User: The target is a type II toxin-antitoxin system HicB family antitoxin from Pseudomonadota.

Target sequence: MDILKYKDYEGTAEIDMKRAICRGKILFINDLVTYEAQTPAELQAAFNAAVDDYLQTCKSLGRQPQKSLKGQFNVRMPPALHKAAAVRAAEENASLNDVVVRAVDAFLSVPAPQKSRQRAA

Starting nanobody, numbered sequentially: QVQLQESGGGLVQPGGSLRLSCAASGRTFSTNGLSWFRQAPGKEREFVAVAYRSSGTFFYADSVQGRFTVSRDDAKNTVYLQMNSLKPEDTAVYYCAIDRKTDEDEPEWYWGQGTQVTVSA

Here is the predicted structure of the unmutated complex.
């Protein structure tokens, strides 16, 4: 299933076989916002409505809507990797944060592997 | 004019469950959500959850995710808050509320009378 997009928010698209419906949730925020639709064709509209409902609820609550991602997160890594990254940062007169950002950027420059191999021919 | 009446509160042991009800009368079933809030002693009133009738959207505060579920019975004009795995921290007066949104900048909350939930050994 693909990622739904609307107004700088992303959401999942899943099939609930038990209830015979489509559903999803808004990604990359701490608030839990879910949506449902009867068919996949309707799910994009349900997601758009959920985003609009979330924004309206935040307005009614007098709080700012959470951004999809803030650019901050916690990372845990093996001690040896942590030390190597810190050494590299020192060698380049840069922060450990700079090293991690560049590494993630480099990784993302490579397209994600295809998941389906049905057309192995 | 909307009237909101909560019920179902009471004393419950930690780990227990309660189901709160909010009966609405005079309320239009528009795109406005019907919300649950709570206020613990000495604390400000806080958002718990909202259910949107027309869009299938459900939105939960982080503190209650996975433990609380909001549902509707439109035939009875009633919204429910199912509270599971209750903790002493959930002790509060629970209110249902609707933002009677106009074209104004500020929300116009309409509140029920509240129902007391007490979680203690």
């Amino acid at each position: 299933m693909d990622i739904l997009k609307y107004k700088d928010y992303e959401g999942t698209a899943e099939i609930d076989m038990k209830r015979a419906i489509c559903r999803g949730k808004i990604l990359f925020i701490n608030d839990l916002v879910t949506y449902e639709a009867q068919t996949p064709a309707e799910l994009q509209a349900a997601f758009n409505a959920a985003v609009d409902d979330y924004l309206q609820t935040c307005k009614s609550l007098g709080r700012q809507p959470q951004k999809s991602l803030k650019g901050q997160f916690n990372v845990r890594m093996p001690p040896a990797l942590h030390k190597a990254a810190a050494v590299r940062a020192a060698e380049e007169n840069a922060s450990l944060n700079d090293v991690v950002v560049r590494a993630v950027d480099a990784f993302l420059s490579v397209p994600a592997p295809q998941k389906s191999r049905q057309r192995a021919a | 004019q909307v009237q909101l009446q909560e019920s179902g509160g009471g004393l419950v042991q930690p780990g227990g469950s309660l189901r709160l009800s909010c009966a609405a009368s005079g309320r239009t079933f528009s795109t406005n959500g019907l919300s649950w809030f709570r206020q613990a002693p000495g604390k400000e009133r806080e958002f718990v959850a909202v259910a949107y009738r027309s869009s299938g959207t459900f939105f939960y505060a982080d503190s209650v995710q996975g433990r609380f579920t909001v549902s509707r019975d439109d035939a009875k004009n009633t919204v429910y808050l199912q509270m599971n795995s209750l903790k002493p921290e959930d002790t509060a007066v629970y209110y249902c509320a609707i933002d009677r949104k106009t074209d104004e900048d500020e929300p116009e909350w309409y509140w029920g009378q509240g129902t007391q939930v007490t979680v203690s050994a």

Advisor: All structures and outcomes here are computed predictions, not measurements.

User: The binder's Y52 hydrogen-bonds to target D53 and T57, its T57 contacts target A50 and D53, its F58 pairs backbones with target T34, and its K101 has no stable partner. Do Y52D, T57I, F58P and K101E give better affinity?

Advisor: No, far poorer predicted affinity, with no reliable pose. Proline lacks a backbone NH, and aspartate may repel target D53, but neither replacement is tested alone.

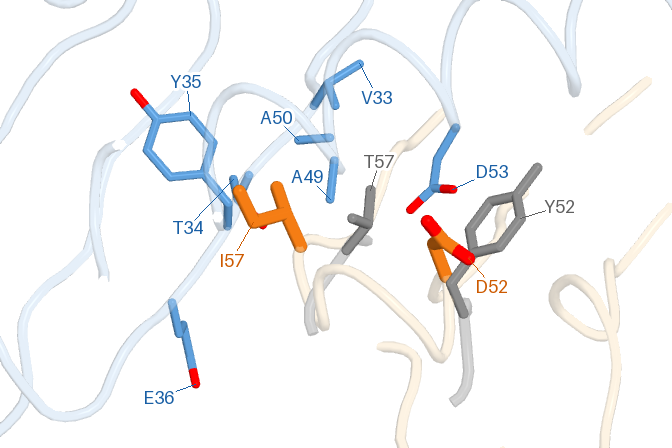
Y52D and T57I overlaid on the earlier pose, with old side chains gray, new ones orange, and target residues, including A50 and D53, blue. Throughout, dashed lines are the polar contacts of just the one model drawn; some don't hold up in repeat predictions, and the text doesn't count them.

User: Consider V50Y and D105Q, where the old residues graze target T57 and K59, respectively. Do they raise, lower or preserve binding?

Advisor: They lower predicted binding sharply. The pose is uncertain, though tyrosine may be too bulky here.

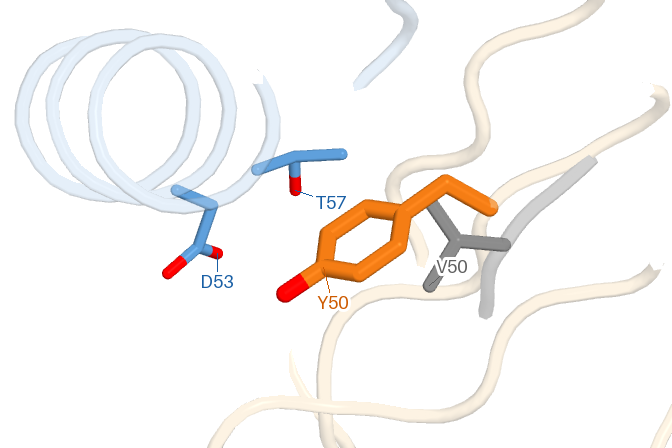
V50Y overlaid on the earlier pose, with target D53 and T57.

User: Binder S55 skims target E36, while binder W109 rests on target S60 and hydrogen-bonds to its backbone. Do S55M and W109Q render the binder less effective?

Advisor: Yes, far less effective in the prediction. No dependable pose emerges; losing the broad ring against target S60 is one possible cause.

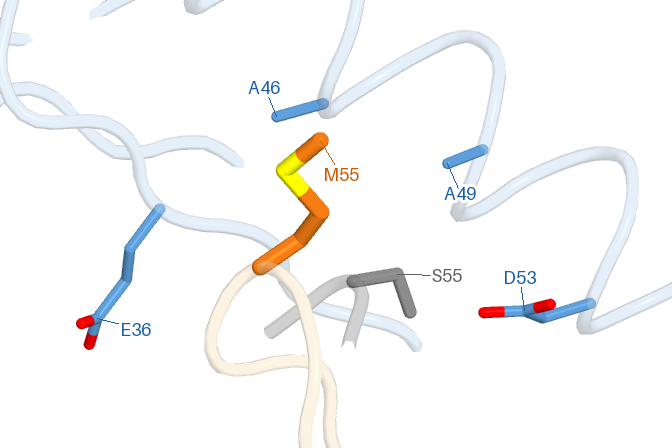
S55M with target E36, A49 and D53.

User: Binder F59 lies against target D31, V33, Y54 and T57. The binder's Y52 bonds to target D53 and T57, its G56 brushes target T34 through E36, and its D99 bonds to target S60. Do Y52F, G56D, F59L and D99G make a better or worse binder?

Advisor: A much worse predicted binder, with no trustworthy placement. Removing polar groups and the ring at 59 could cost both hydrogen bonds and packing.

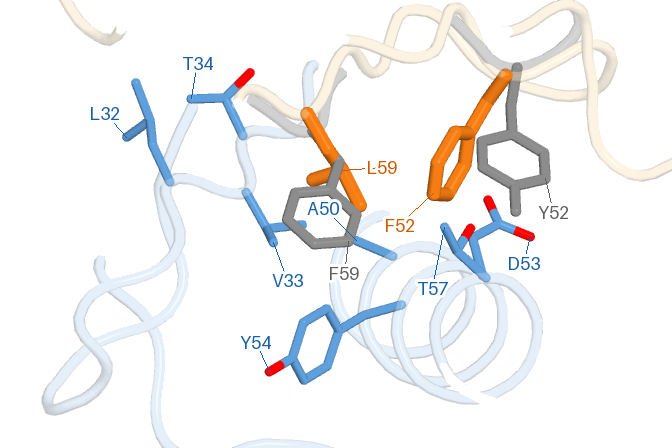
F59L and Y52F overlaid on the earlier pose, with target V33, D53 and Y54.

User: Is binding better after T57Y, F59T, K101S and W109Q? Apart from K101, the old residues touch the target, around D53, Y54 and S60 respectively.

Advisor: No, it is predicted to be far worse, and the pose is unresolved. Three packing residues change together, so any could be responsible.

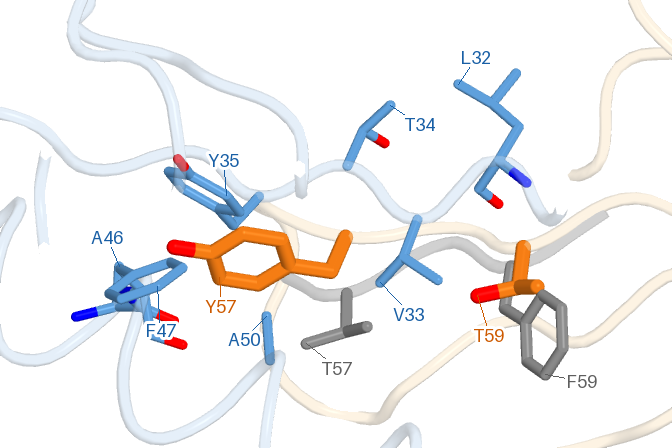
T57Y and F59T overlaid on the earlier pose, with target V33, T34 and A50.

User: Do just F59N and K101S give better affinity than the running best has? Only F59 makes steady contact, around target V33 and Y54.

Advisor: No, far poorer computed affinity, without a convincing pose. Small, polar asparagine probably covers that hydrophobic patch badly.

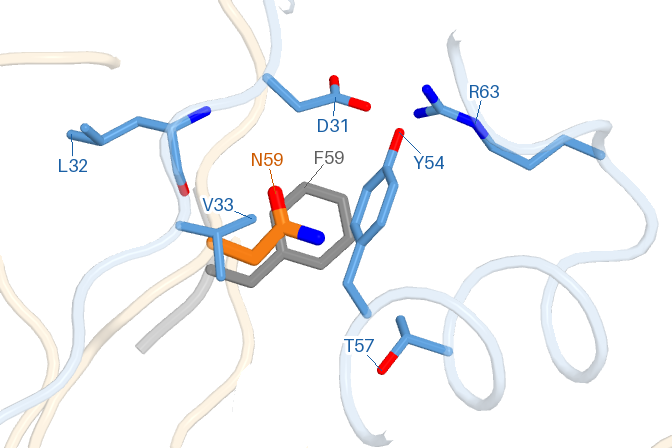
F59N overlaid on the earlier pose, with target V33, Y54 and T57.

User: Consider Y52W, G56S, F59M and W109M, at positions beside target D53, T34, Y54 and S60 respectively. Does binding rise, fall or hold?

Advisor: Predicted binding falls, so the start remains the running best. Contacts are uncertain, but flexible methionines may substitute poorly for two flat rings.

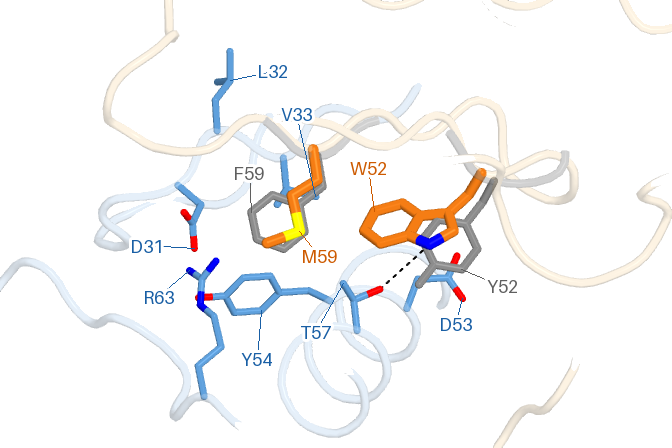
F59M and Y52W with target V33, D53 and Y54.

User: Binder T28, in CDR1, has no lasting contact, and F58, in CDR2, pairs backbones with target T34. Do T28I and F58L make the binder less effective?

Advisor: No, it is predicted to be far more effective and becomes the running best. L58 keeps the pairing, while binder framework residue D62 gains packing against target N30 and a backbone hydrogen bond to target D31. The binder may settle better against that loop, though neither replacement can take sole credit.

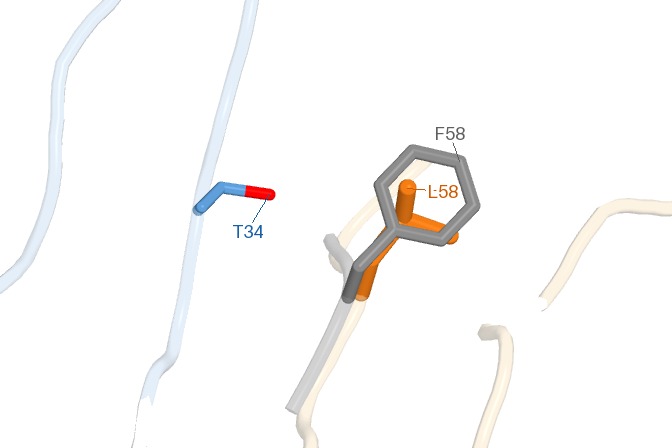
F58L with target T34.

User: Do T31R, N32D, L34T and Y52W make this a better or worse binder? The three CDR1 residues lack steady contacts; Y52 leans on target D53 and hydrogen-bonds to target T57.

Advisor: A better predicted binder, and all four carry forward. W52 keeps those contacts and reaches target Q56. In CDR3, K101 gains a hydrogen bond to target S60, and D105 a salt bridge with target K59. The larger ring may cover the helix better, although its earlier appearance in a losing design suggests context matters.

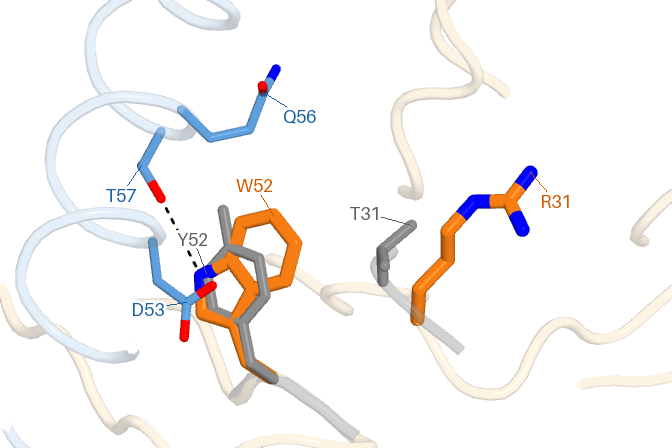
Y52W and T31R with target D53, Q56 and T57.

User: Binder D99 hydrogen-bonds to target S60, and binder D105 pairs with target K59. Is binding better after D99V and D105G, or not?

Advisor: Not better; predicted binding is about unchanged, and the running best stays. Both interactions fade, as do the binder's contacts from W52 to target Q56 and from K101 to target S60. However, K101 now forms a salt bridge with target D53, and binder F59 reaches target C58, which may compensate.

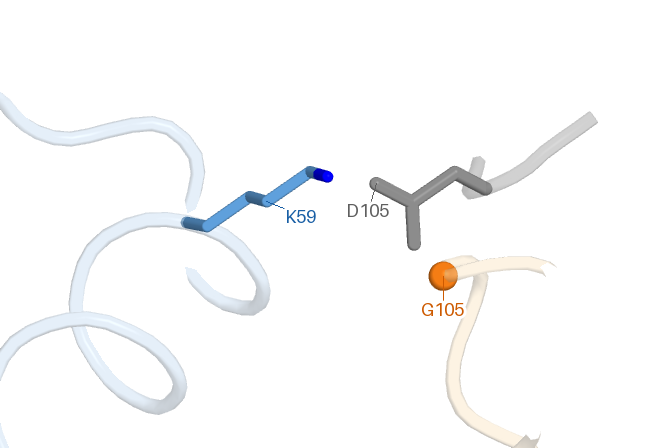
D105G with target K59.

User: Binder S55 and T57 both hydrogen-bond to target D53, and the latter also touches target A50. Do S55R and T57I improve on the running best's affinity?

Advisor: No, modelled affinity is far poorer. Both bonds vanish, and R55 only skims target T34 through E36. I57 pairs backbones with target T34, while binder Y60 loses its pairing with target L32. Removing the two hydroxyls may let the binder slip along the strand.

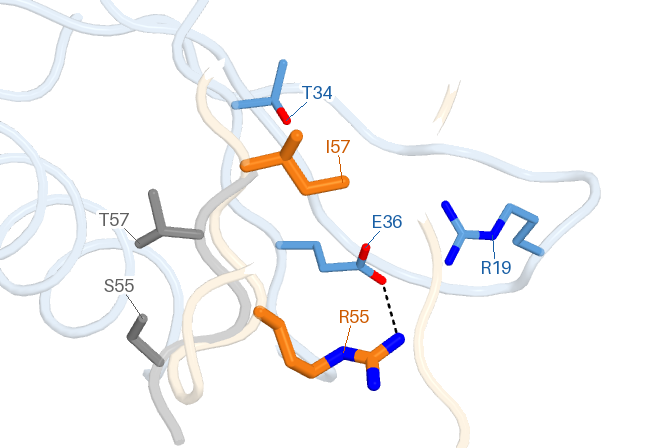
T57I and S55R with target R19, T34 and E36, the old binder overlaid on the new pose.

User: Consider W52H, F59W, K101H and P107D. W52 touches target D53, Q56 and T57, F59 covers the target's V33 and Y54 patch, K101 bonds to target S60, and P107 grazes it. Is binding raised, lowered or preserved?

Advisor: Lowered, in the prediction. W59 adds a hydrogen bond to target D31, D107 bonds to target S60, and H101 trades target S60 for Q56. H52 no longer reaches target Q56, and binder F47 loses target T57. Lost packing may outweigh the new bonds.

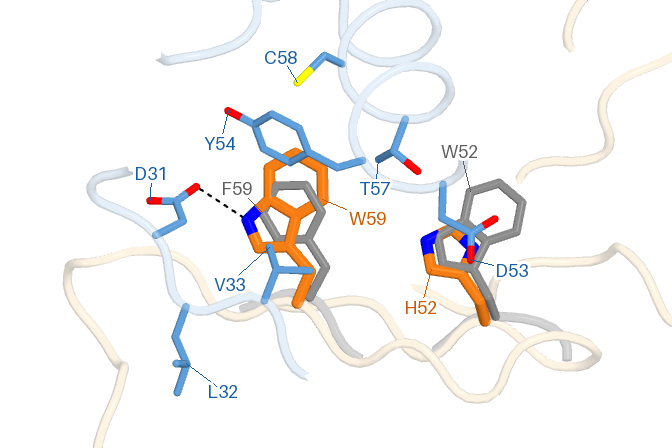
F59W and W52H with target D31, D53, Y54 and C58.

User: Do F29S, S55T, L58T and D105G render the binder less effective? F29 has no steady contact; the others engage target D53, T34 and K59 respectively.

Advisor: Yes, far less effective, as computed. T55 keeps its bond and touches target A49, and T58 adds a bond to target T34. The salt bridge goes, as does binder D62's bond to target D31. Since D105G is tolerated in an earlier design, the contacts explain little; losing F29 might destabilize CDR1.

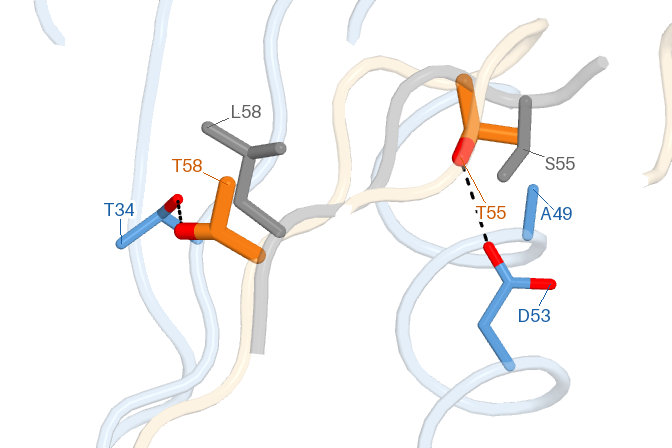
L58T and S55T with target T34, A49 and D53.

User: Binder L58 pairs with target T34, and binder W109 rests on target S60. Do L58Q and W109G yield a better or worse binder?

Advisor: A far worse one, by prediction. Q58 keeps the pairing, but G109 loses contact and binder D62 leaves target N30 and D31. Binder K101 switches from target S60 to D53. Loosening both ends of the interface is a plausible cause.

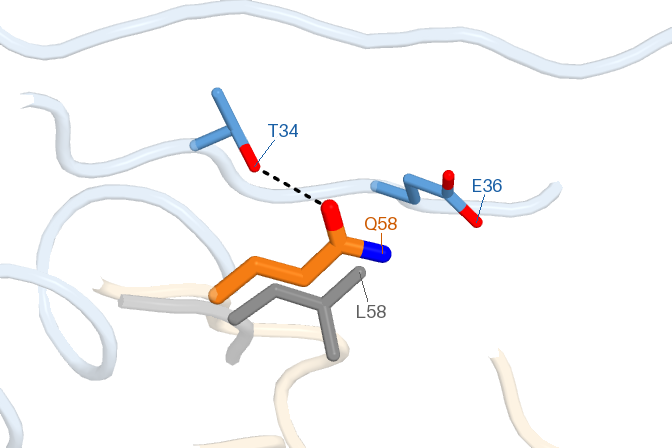
L58Q with target T34 and E36.

User: Is binding better after T57H, L58V, F59S and D105T? The old residues' target partners include D53, T34, Y54 and K59 respectively.

Advisor: No, it is expected to be far worse, with no credible pose. Losing the hydroxyl at 57 and the ring at 59 may contribute.

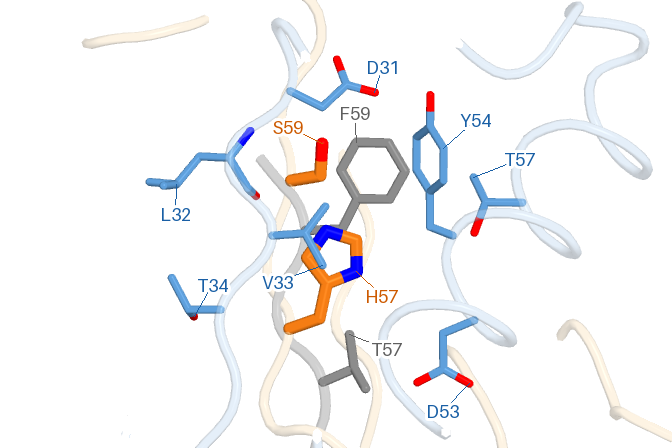
T57H and F59S with target V33, D53 and Y54.

User: Which design is best overall?

Advisor: The one carrying T28I, T31R, N32D, L34T, Y52W and F58L. It has a confidently modelled interface and is predicted to bind far better than the start.

Its sequence: QVQLQESGGGLVQPGGSLRLSCAASGRIFSRDGTSWFRQAPGKEREFVAVAWRSSGTLFYADSVQGRFTVSRDDAKNTVYLQMNSLKPEDTAVYYCAIDRKTDEDEPEWYWGQGTQVTVSA

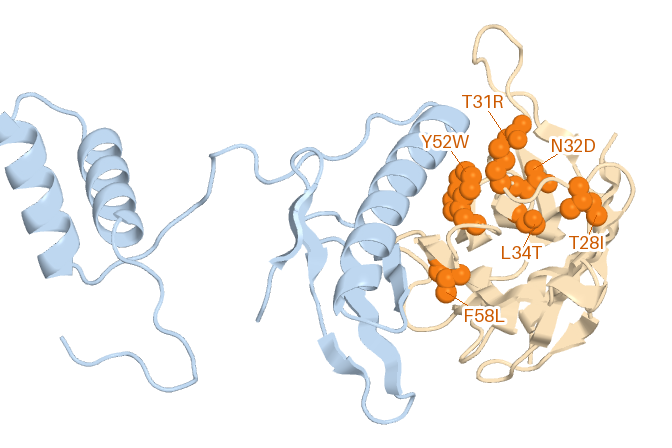
The final complex, with the target pale blue, the binder pale orange, and side chains that differ from the start as orange spheres.

User: What does this target want from a binder?

Advisor: The predictions favor backbone pairing from binder positions 58 and 60 to target T34 and L32, with leucine at 58 and binder D62 against the neighboring loop. They favor phenylalanine at 59 over target V33 and Y54, small hydroxyl side chains at 55 and 57 for target D53, and tryptophan at 52 across the helix. Further along, binder F37 and F47 cover target L61, and binder W109 covers target S60. The binder's acidic residues at 99 and 105 look more negotiable.

The predictions discourage proline or polar residues at 58, extra bulk at 50, and replacing binder T57, F59 or W109. Every design combines replacements, so these individual preferences remain inferences.